Biochemist: The target is the DNA binding domain of 6-O-methylguanine DNA methyltransferase from Planctomycetota.

Target sequence: MLTEFQLKMENAVLGLRPGEVVSFGDIAAAAGRPAAARAAGRMLSQSMDTLPWWRVVYSDGQLPPCNPSVQAERLAEEGVQLAAFRVVRSPLGRFKK

Starting minibinder: PNLSEEEVREFVERAAKILREKGLEVTERVLELLEISIANLPYPEDAEYFLEALEKSDDPMDIVEFTYRFTLKQLRAQ

A model of the two together, with the target as the first chain:
């Protein structure tokens, strides 16, 4: 059974649109615990087959090291601009101009 | 298009050295986590990036465990 905090984090990720990129800290903050970025990461690792996990990155735009080529490709398909494995600009979210 | 067995061993050894330099014990379980995580990366560039993340992290075992769970989920989804 998922906690209320975990459900809020899952809902925040589910609500991300194509080209919307946020940080793990943004997801934790949306769920009411802004200091719990690691908890957002653990939730994503457990639920990635049902969530748009590729839309969540570190706060400076760096991709998690688990499979950055796959994530970069999916983000690029959604109009996100990257330099190597770092988000530079996205249509929506934290890296929007 | 995965890394060769030789490349995987080399990257695993480099990752283990990083963990030891940070004062962590590298058990057989940790080596297994590293091998599974690295062997399923598509390019050497991904593995180099993984090593950089370990070097920069204050909690490199969190990165190892996260990457392992991510990899297992992807393998099971195939």
């Amino acid at each position: 059974m998922l906690t209320e905090f975990q459900l809020k984090m899952e809902n925040a990720v589910l609500g991300l649109r194509p080209g919307e990129v946020v940080s793990f800290g943004d997801i934790a903050a949306a769920a009411g615990r802004p200091a719990a970025a690691r908890a957002a990461g653990r939730m994503l690792s457990q639920s990635m087959d049902t969530l748009p996990w590729w839309r969540v990155v570190y706060s400076d735009g760096q991709l998690p090291p688990c499979n950055p080529s796959v994530q970069a490709e999916r983000l690029a398909e959604e109009g996100v601009q990257l330099a190597a494995f770092r988000v530079v600009r996205s249509p929506l979210g934290r890296f929007k101009k | 298009p995965n890394l060769s067995e030789e490349e995987v061993r080399e990257f695993v050894e480099r990752a283990a050295k990083i963990l030891r330099e940070k004062g962590l014990e590298v058990t057989e379980r940790v080596l297994e986590l590293l091998e599974i995580s690295i062997a399923n990366l598509p390019y050497p560039e991904d593995a180099e990036y993984f090593l950089e993340a370990l070097e920069k992290s204050d909690d490199p075992m969190d990165i190892v465990e996260f990457t392992y769970r991510f990899t297992l989920k992807q393998l099971r989804a195939q």

Structural biologist: All structures and binding effects here are predicted, not measured.

Biochemist: What does D46N+Q74M do to the binder in the first round?

Structural biologist: It is predicted to bind far more weakly, with no reliable placement. In helix 3, binder D46 originally hydrogen-bonds to the backbone and side chain of target S69, while Q74 in helix 4 bonds to target N67. Neutral asparagine may accept those S69 bonds less well, but the substitutions aren't separated.

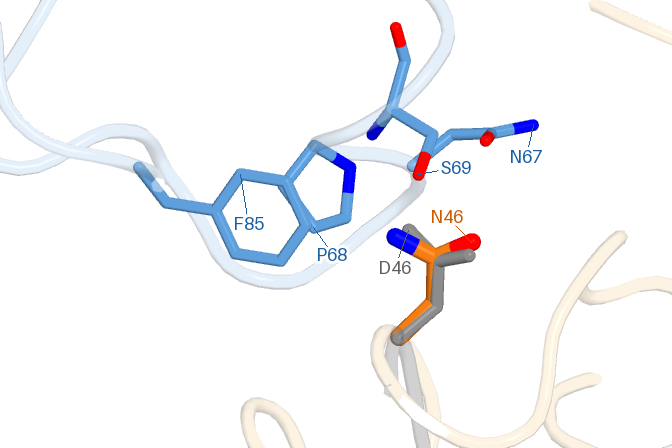
D46N overlaid on the earlier pose, with the old side chain gray, the new one orange, and target residues including P68 and S69 blue. Throughout, dashed lines are the polar contacts of just the one model drawn; the discussion ignores those that don't recur across predictions.

Biochemist: And E45F+D46V?

Structural biologist: The calculation strongly disfavors it and finds no dependable pose. Phenylalanine replaces a glutamate resting against target F85, and valine's side chain cannot hydrogen-bond to target S69.

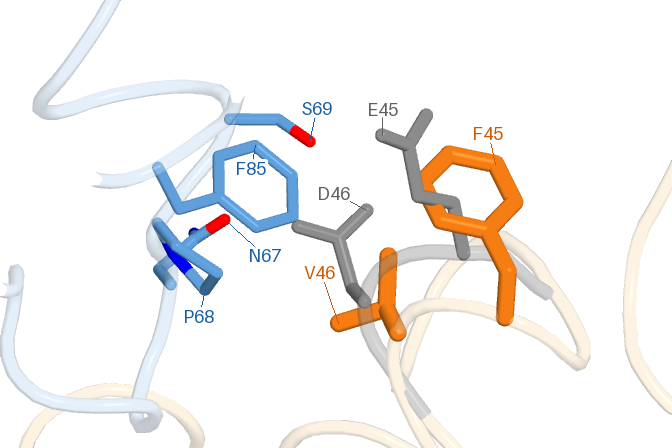
E45F+D46V near target P68, S69 and F85.

Biochemist: What about Y43K+K73S?

Structural biologist: Predicted binding is about unchanged, so the start remains the running best. Binder loop residue 43 nearly loses target S69. S73 bonds to the backbone of target M48 instead of Q46, whose backbone binder R76 picks up, perhaps compensating.

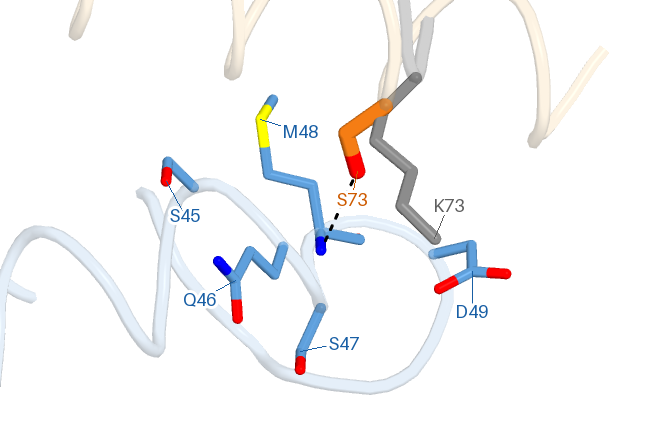
K73S near target Q46 and M48.

Biochemist: How does Y49S+A53F fare?

Structural biologist: It is expected to hurt. Serine loses the tyrosine's backbone bond to target L63 and its packing against L63, P65 and P68. Binder F53 reaches target Y58 and Q62, apparently without making up the difference.

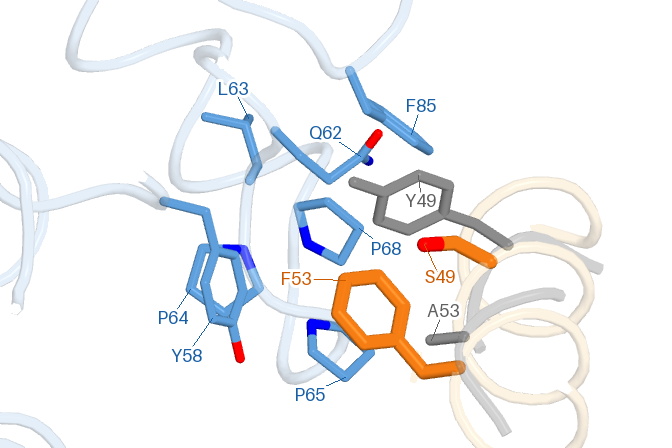
Y49S+A53F near target Y58, Q62, L63 and P65.

Biochemist: And L41Y+T67V?

Structural biologist: This is predicted to bind far more tightly and becomes the running best. Where the loop leucine only grazes the target, tyrosine bonds to the backbone of target P65 and lies against N67. Valine, shaped like threonine but nonpolar, keeps target C66 and adds P65. Either substitution could drive the gain.

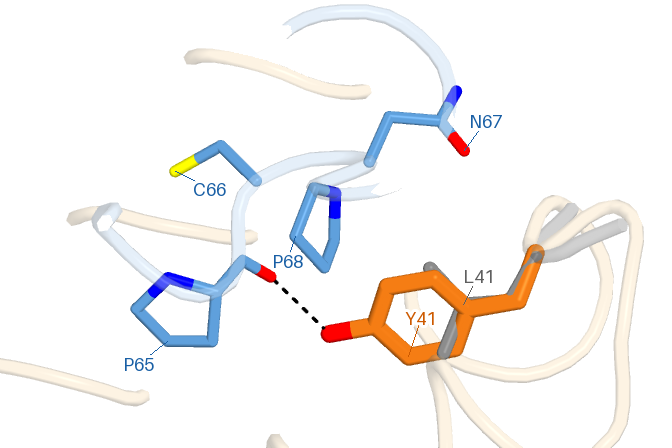
L41Y near target P65 and N67.

Biochemist: On that design, what does Y43N+A53E do?

Structural biologist: The calculation is essentially indifferent, so neither is kept. Binder E53 still meets target P65, and binder K56 gains a bond to target Q62, but N43 scarcely reaches target S69 and V67 loses target C66.

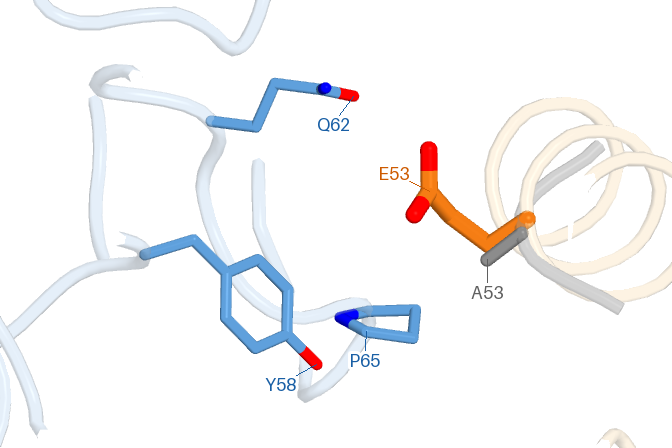
A53E near target Q62 and P65.

Biochemist: What about V30L+L33K+V67A+R69N?

Structural biologist: It is predicted to bind more weakly. Binder positions 30 and 33, in helix 2, make no lasting target contact. R69N removes a positive charge near target R42, but binder A67 and F50 both lose target P65, which may outweigh that relief.

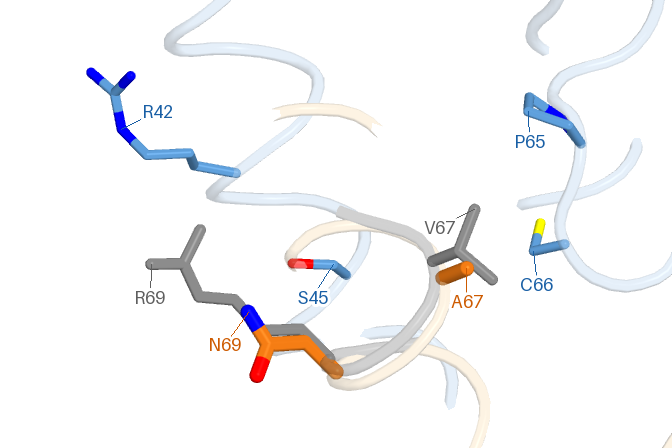
V67A+R69N near target R42, S45, P65 and C66.

Biochemist: And D59E+D62E+F70A+K73I?

Structural biologist: The calculation disfavors it. Binder E62 keeps a salt bridge to target R38, but E59 doesn't. Removing the ring at 70 loses target W53, while isoleucine at 73 gives up a hydrogen bond to target Q46 and a salt bridge to D49. Any of these could contribute.

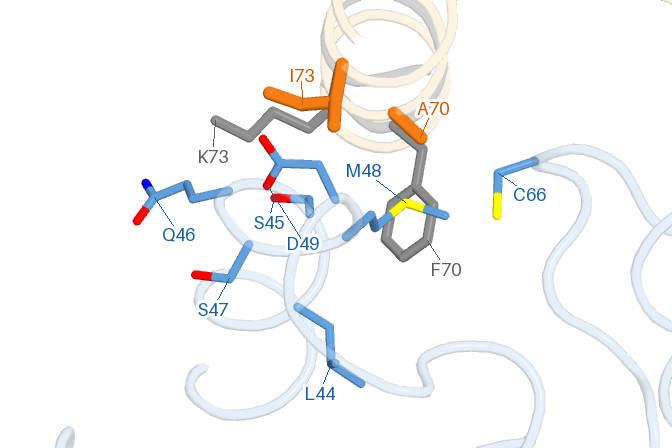
F70A+K73I near target Q46, M48, D49 and C66.

Biochemist: How does the round with E45A+K73S go?

Structural biologist: The pair is expected to help and joins the running best. Alanine only brushes target F85. Serine trades lysine's polar contacts for a backbone bond to target S45 and still touches M48. K73S also appears in an earlier neutral pair, so its own contribution is uncertain.

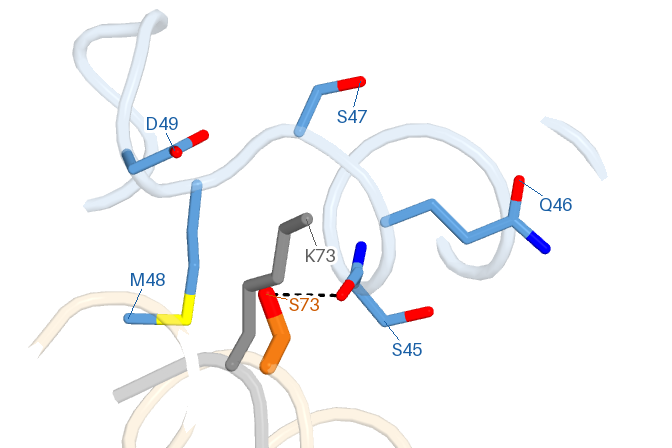
K73S near target S45 and M48.

Biochemist: What about Y49Q+F66A?

Structural biologist: It is expected to hurt badly. Glutamine preserves the backbone bond to target L63 but not the one to F85. In helix 4, alanine gives up nearly all the phenylalanine's packing against target F24, G41, S45 and C66. Losing two rings probably leaves the interface poorly filled.

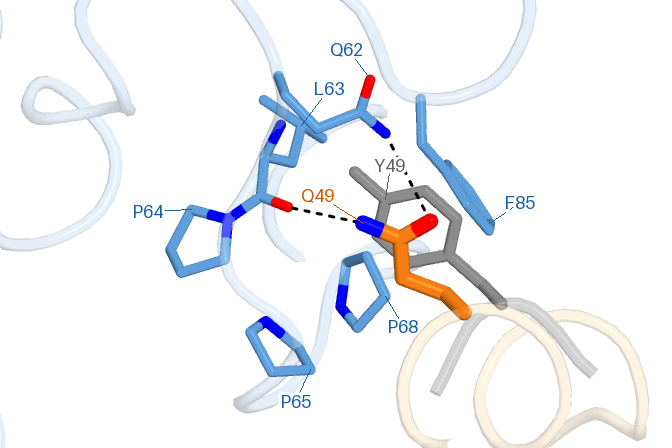
Y49Q near target L63, P65 and F85.

Biochemist: And F50D+V67F?

Structural biologist: Predicted binding is far weaker, with no trustworthy pose. Both replaced residues sit against target P65. Burying a charge there could be costly, as could crowding it with a ring.

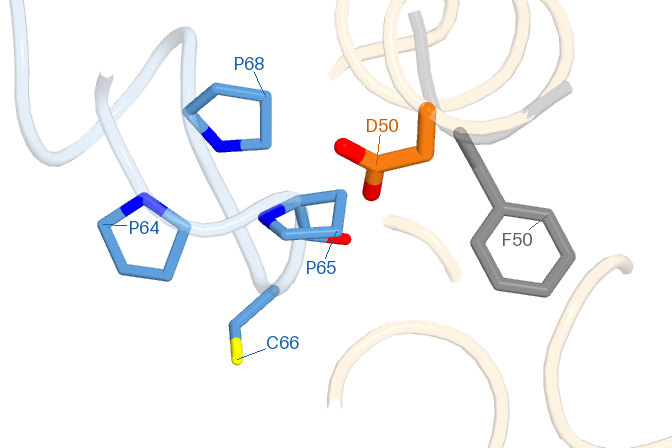
F50D overlaid on the earlier pose, near target P65 and C66.

Biochemist: What does D46I+D59K+D62Y+S73L do?

Structural biologist: The calculation strongly disfavors it and cannot place it reliably. The binder sheds side chains that bond to target S69, R38 and S45, and position 59 turns positive near that arginine, so no single cause stands out.

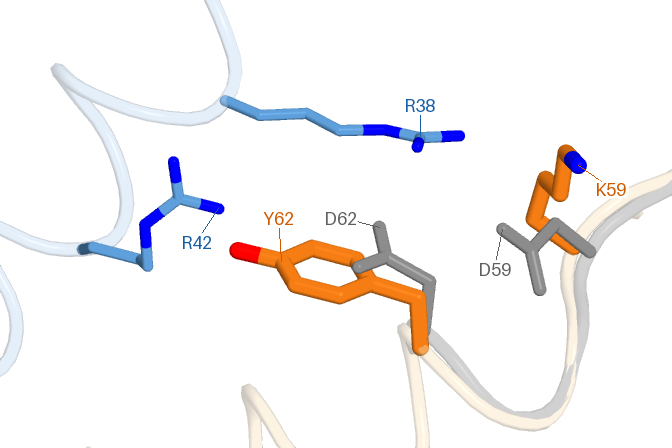
D59K+D62Y overlaid on the earlier pose, near target R38 and R42.

Biochemist: And D46A+Q74N?

Structural biologist: It is predicted to bind far more weakly, again without a convincing pose. Alanine cannot replace the bonds to target S69, and the shorter amide may miss target N67. Every variant lacking binder D46 behaves this way, suggesting an anchor, though it never changes alone.

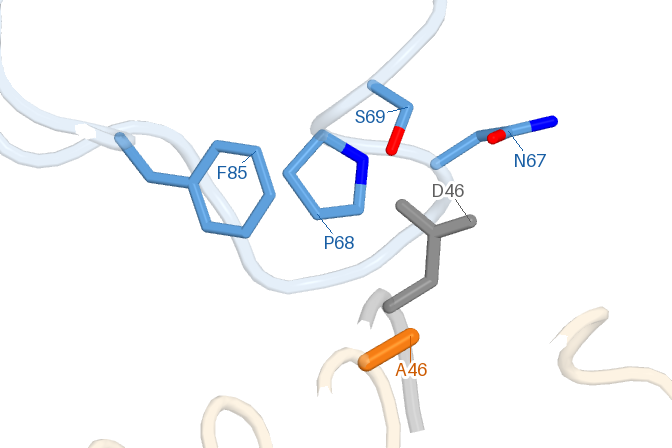
D46A near target P68 and S69.

Biochemist: How about Y49W+V67D?

Structural biologist: It is expected to hurt greatly. Tryptophan retains much of the packing and the bond to target L63, though not the bond to F85. Aspartate hardly contacts target P65 and C66, a nonpolar patch that probably suits a charge poorly.

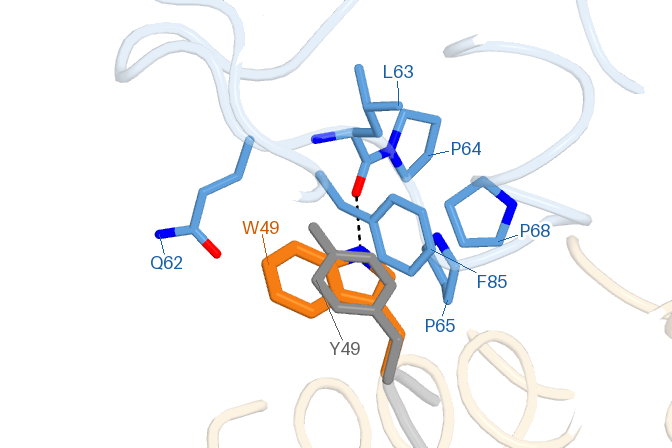
Y49W near target L63, P65 and F85.

Biochemist: And D59E+F66R?

Structural biologist: It is disfavored by the calculation. Binder residue 59 only skims target R38 either way. Arginine keeps target G41 but loses F24, S45 and C66, making lost aromatic packing the likelier cause.

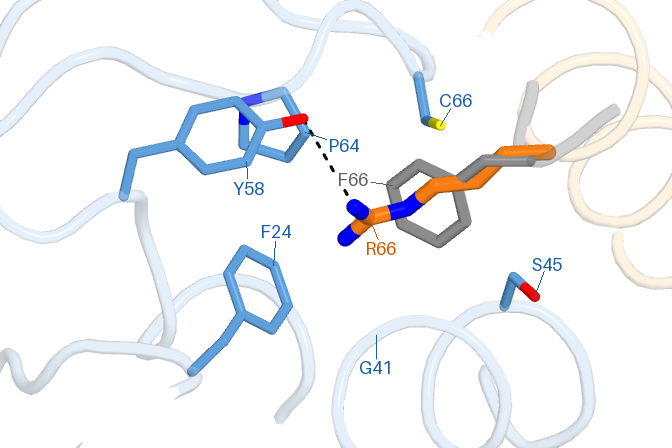
F66R near target F24, G41, S45 and C66.

Biochemist: What about K56G+V67F?

Structural biologist: It is predicted to bind far more weakly, and its placement is uncertain. Binder K56 has no stable target contact, but glycine may loosen helix 3. Both variants carrying F67 lack a reliable pose, hinting at limited room beside target P65 and C66.

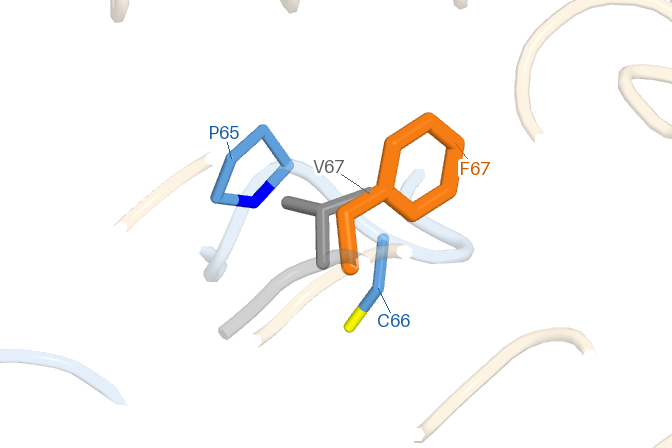
V67F near target P65 and C66.

Biochemist: And L33K+P44K+E55A+Q74M?

Structural biologist: This is predicted to bind more tightly and becomes the running best. Binder positions 33, 44 and 55 have no persistent target contact before or after. Methionine stays against target M48 but loses the bond to N67, so the contacts don't explain the gain. Its presence here does point to D46N as the first round's likelier problem.

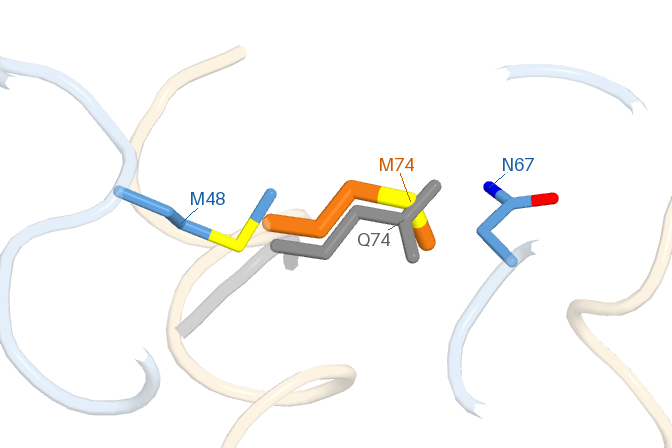
Q74M near target M48 and N67.

Biochemist: Which design is best overall?

Structural biologist: The one carrying L33K+L41Y+P44K+E45A+E55A+T67V+K73S+Q74M. It is predicted to bind far more tightly than the start, with a confidently modelled interface.

Final sequence: PNLSEEEVREFVERAAKILREKGLEVTERVLEKLEISIANYPYKADAEYFLEALAKSDDPMDIVEFVYRFTLSMLRAQ

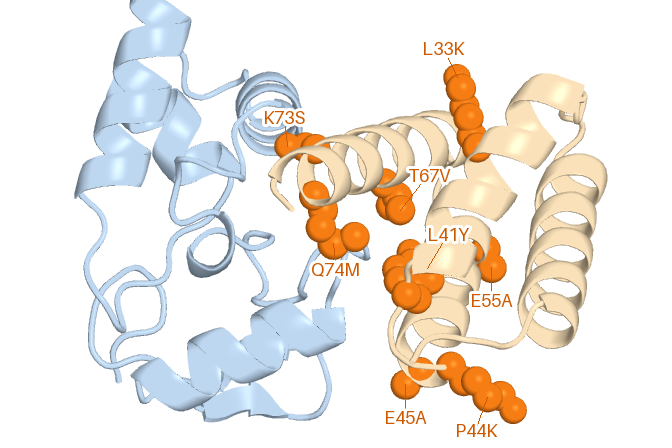
The final complex, with the target pale blue, the binder pale orange, and side chains differing from the start as orange spheres.

Biochemist: What does this target want from a binder?

Structural biologist: The predictions favor snug, largely nonpolar packing around target P65 and C66, from binder Y49, F50 and a compact V67, with tyrosines at 41 and 49 bonding to the target backbone. They favor aspartate at 46 for target S69, and phenylalanines at 66 and 70 against target F24, S45, M48 and W53. The best design also pairs binder D62 with target R38 and sets S73 and M74 beside target M48.

Because substitutions always come in groups, these individual roles are inferences. The calculation disfavors combinations that replace binder D46, strip the rings from 49, 50, 66 or 70, or make 67 smaller, bulky or charged.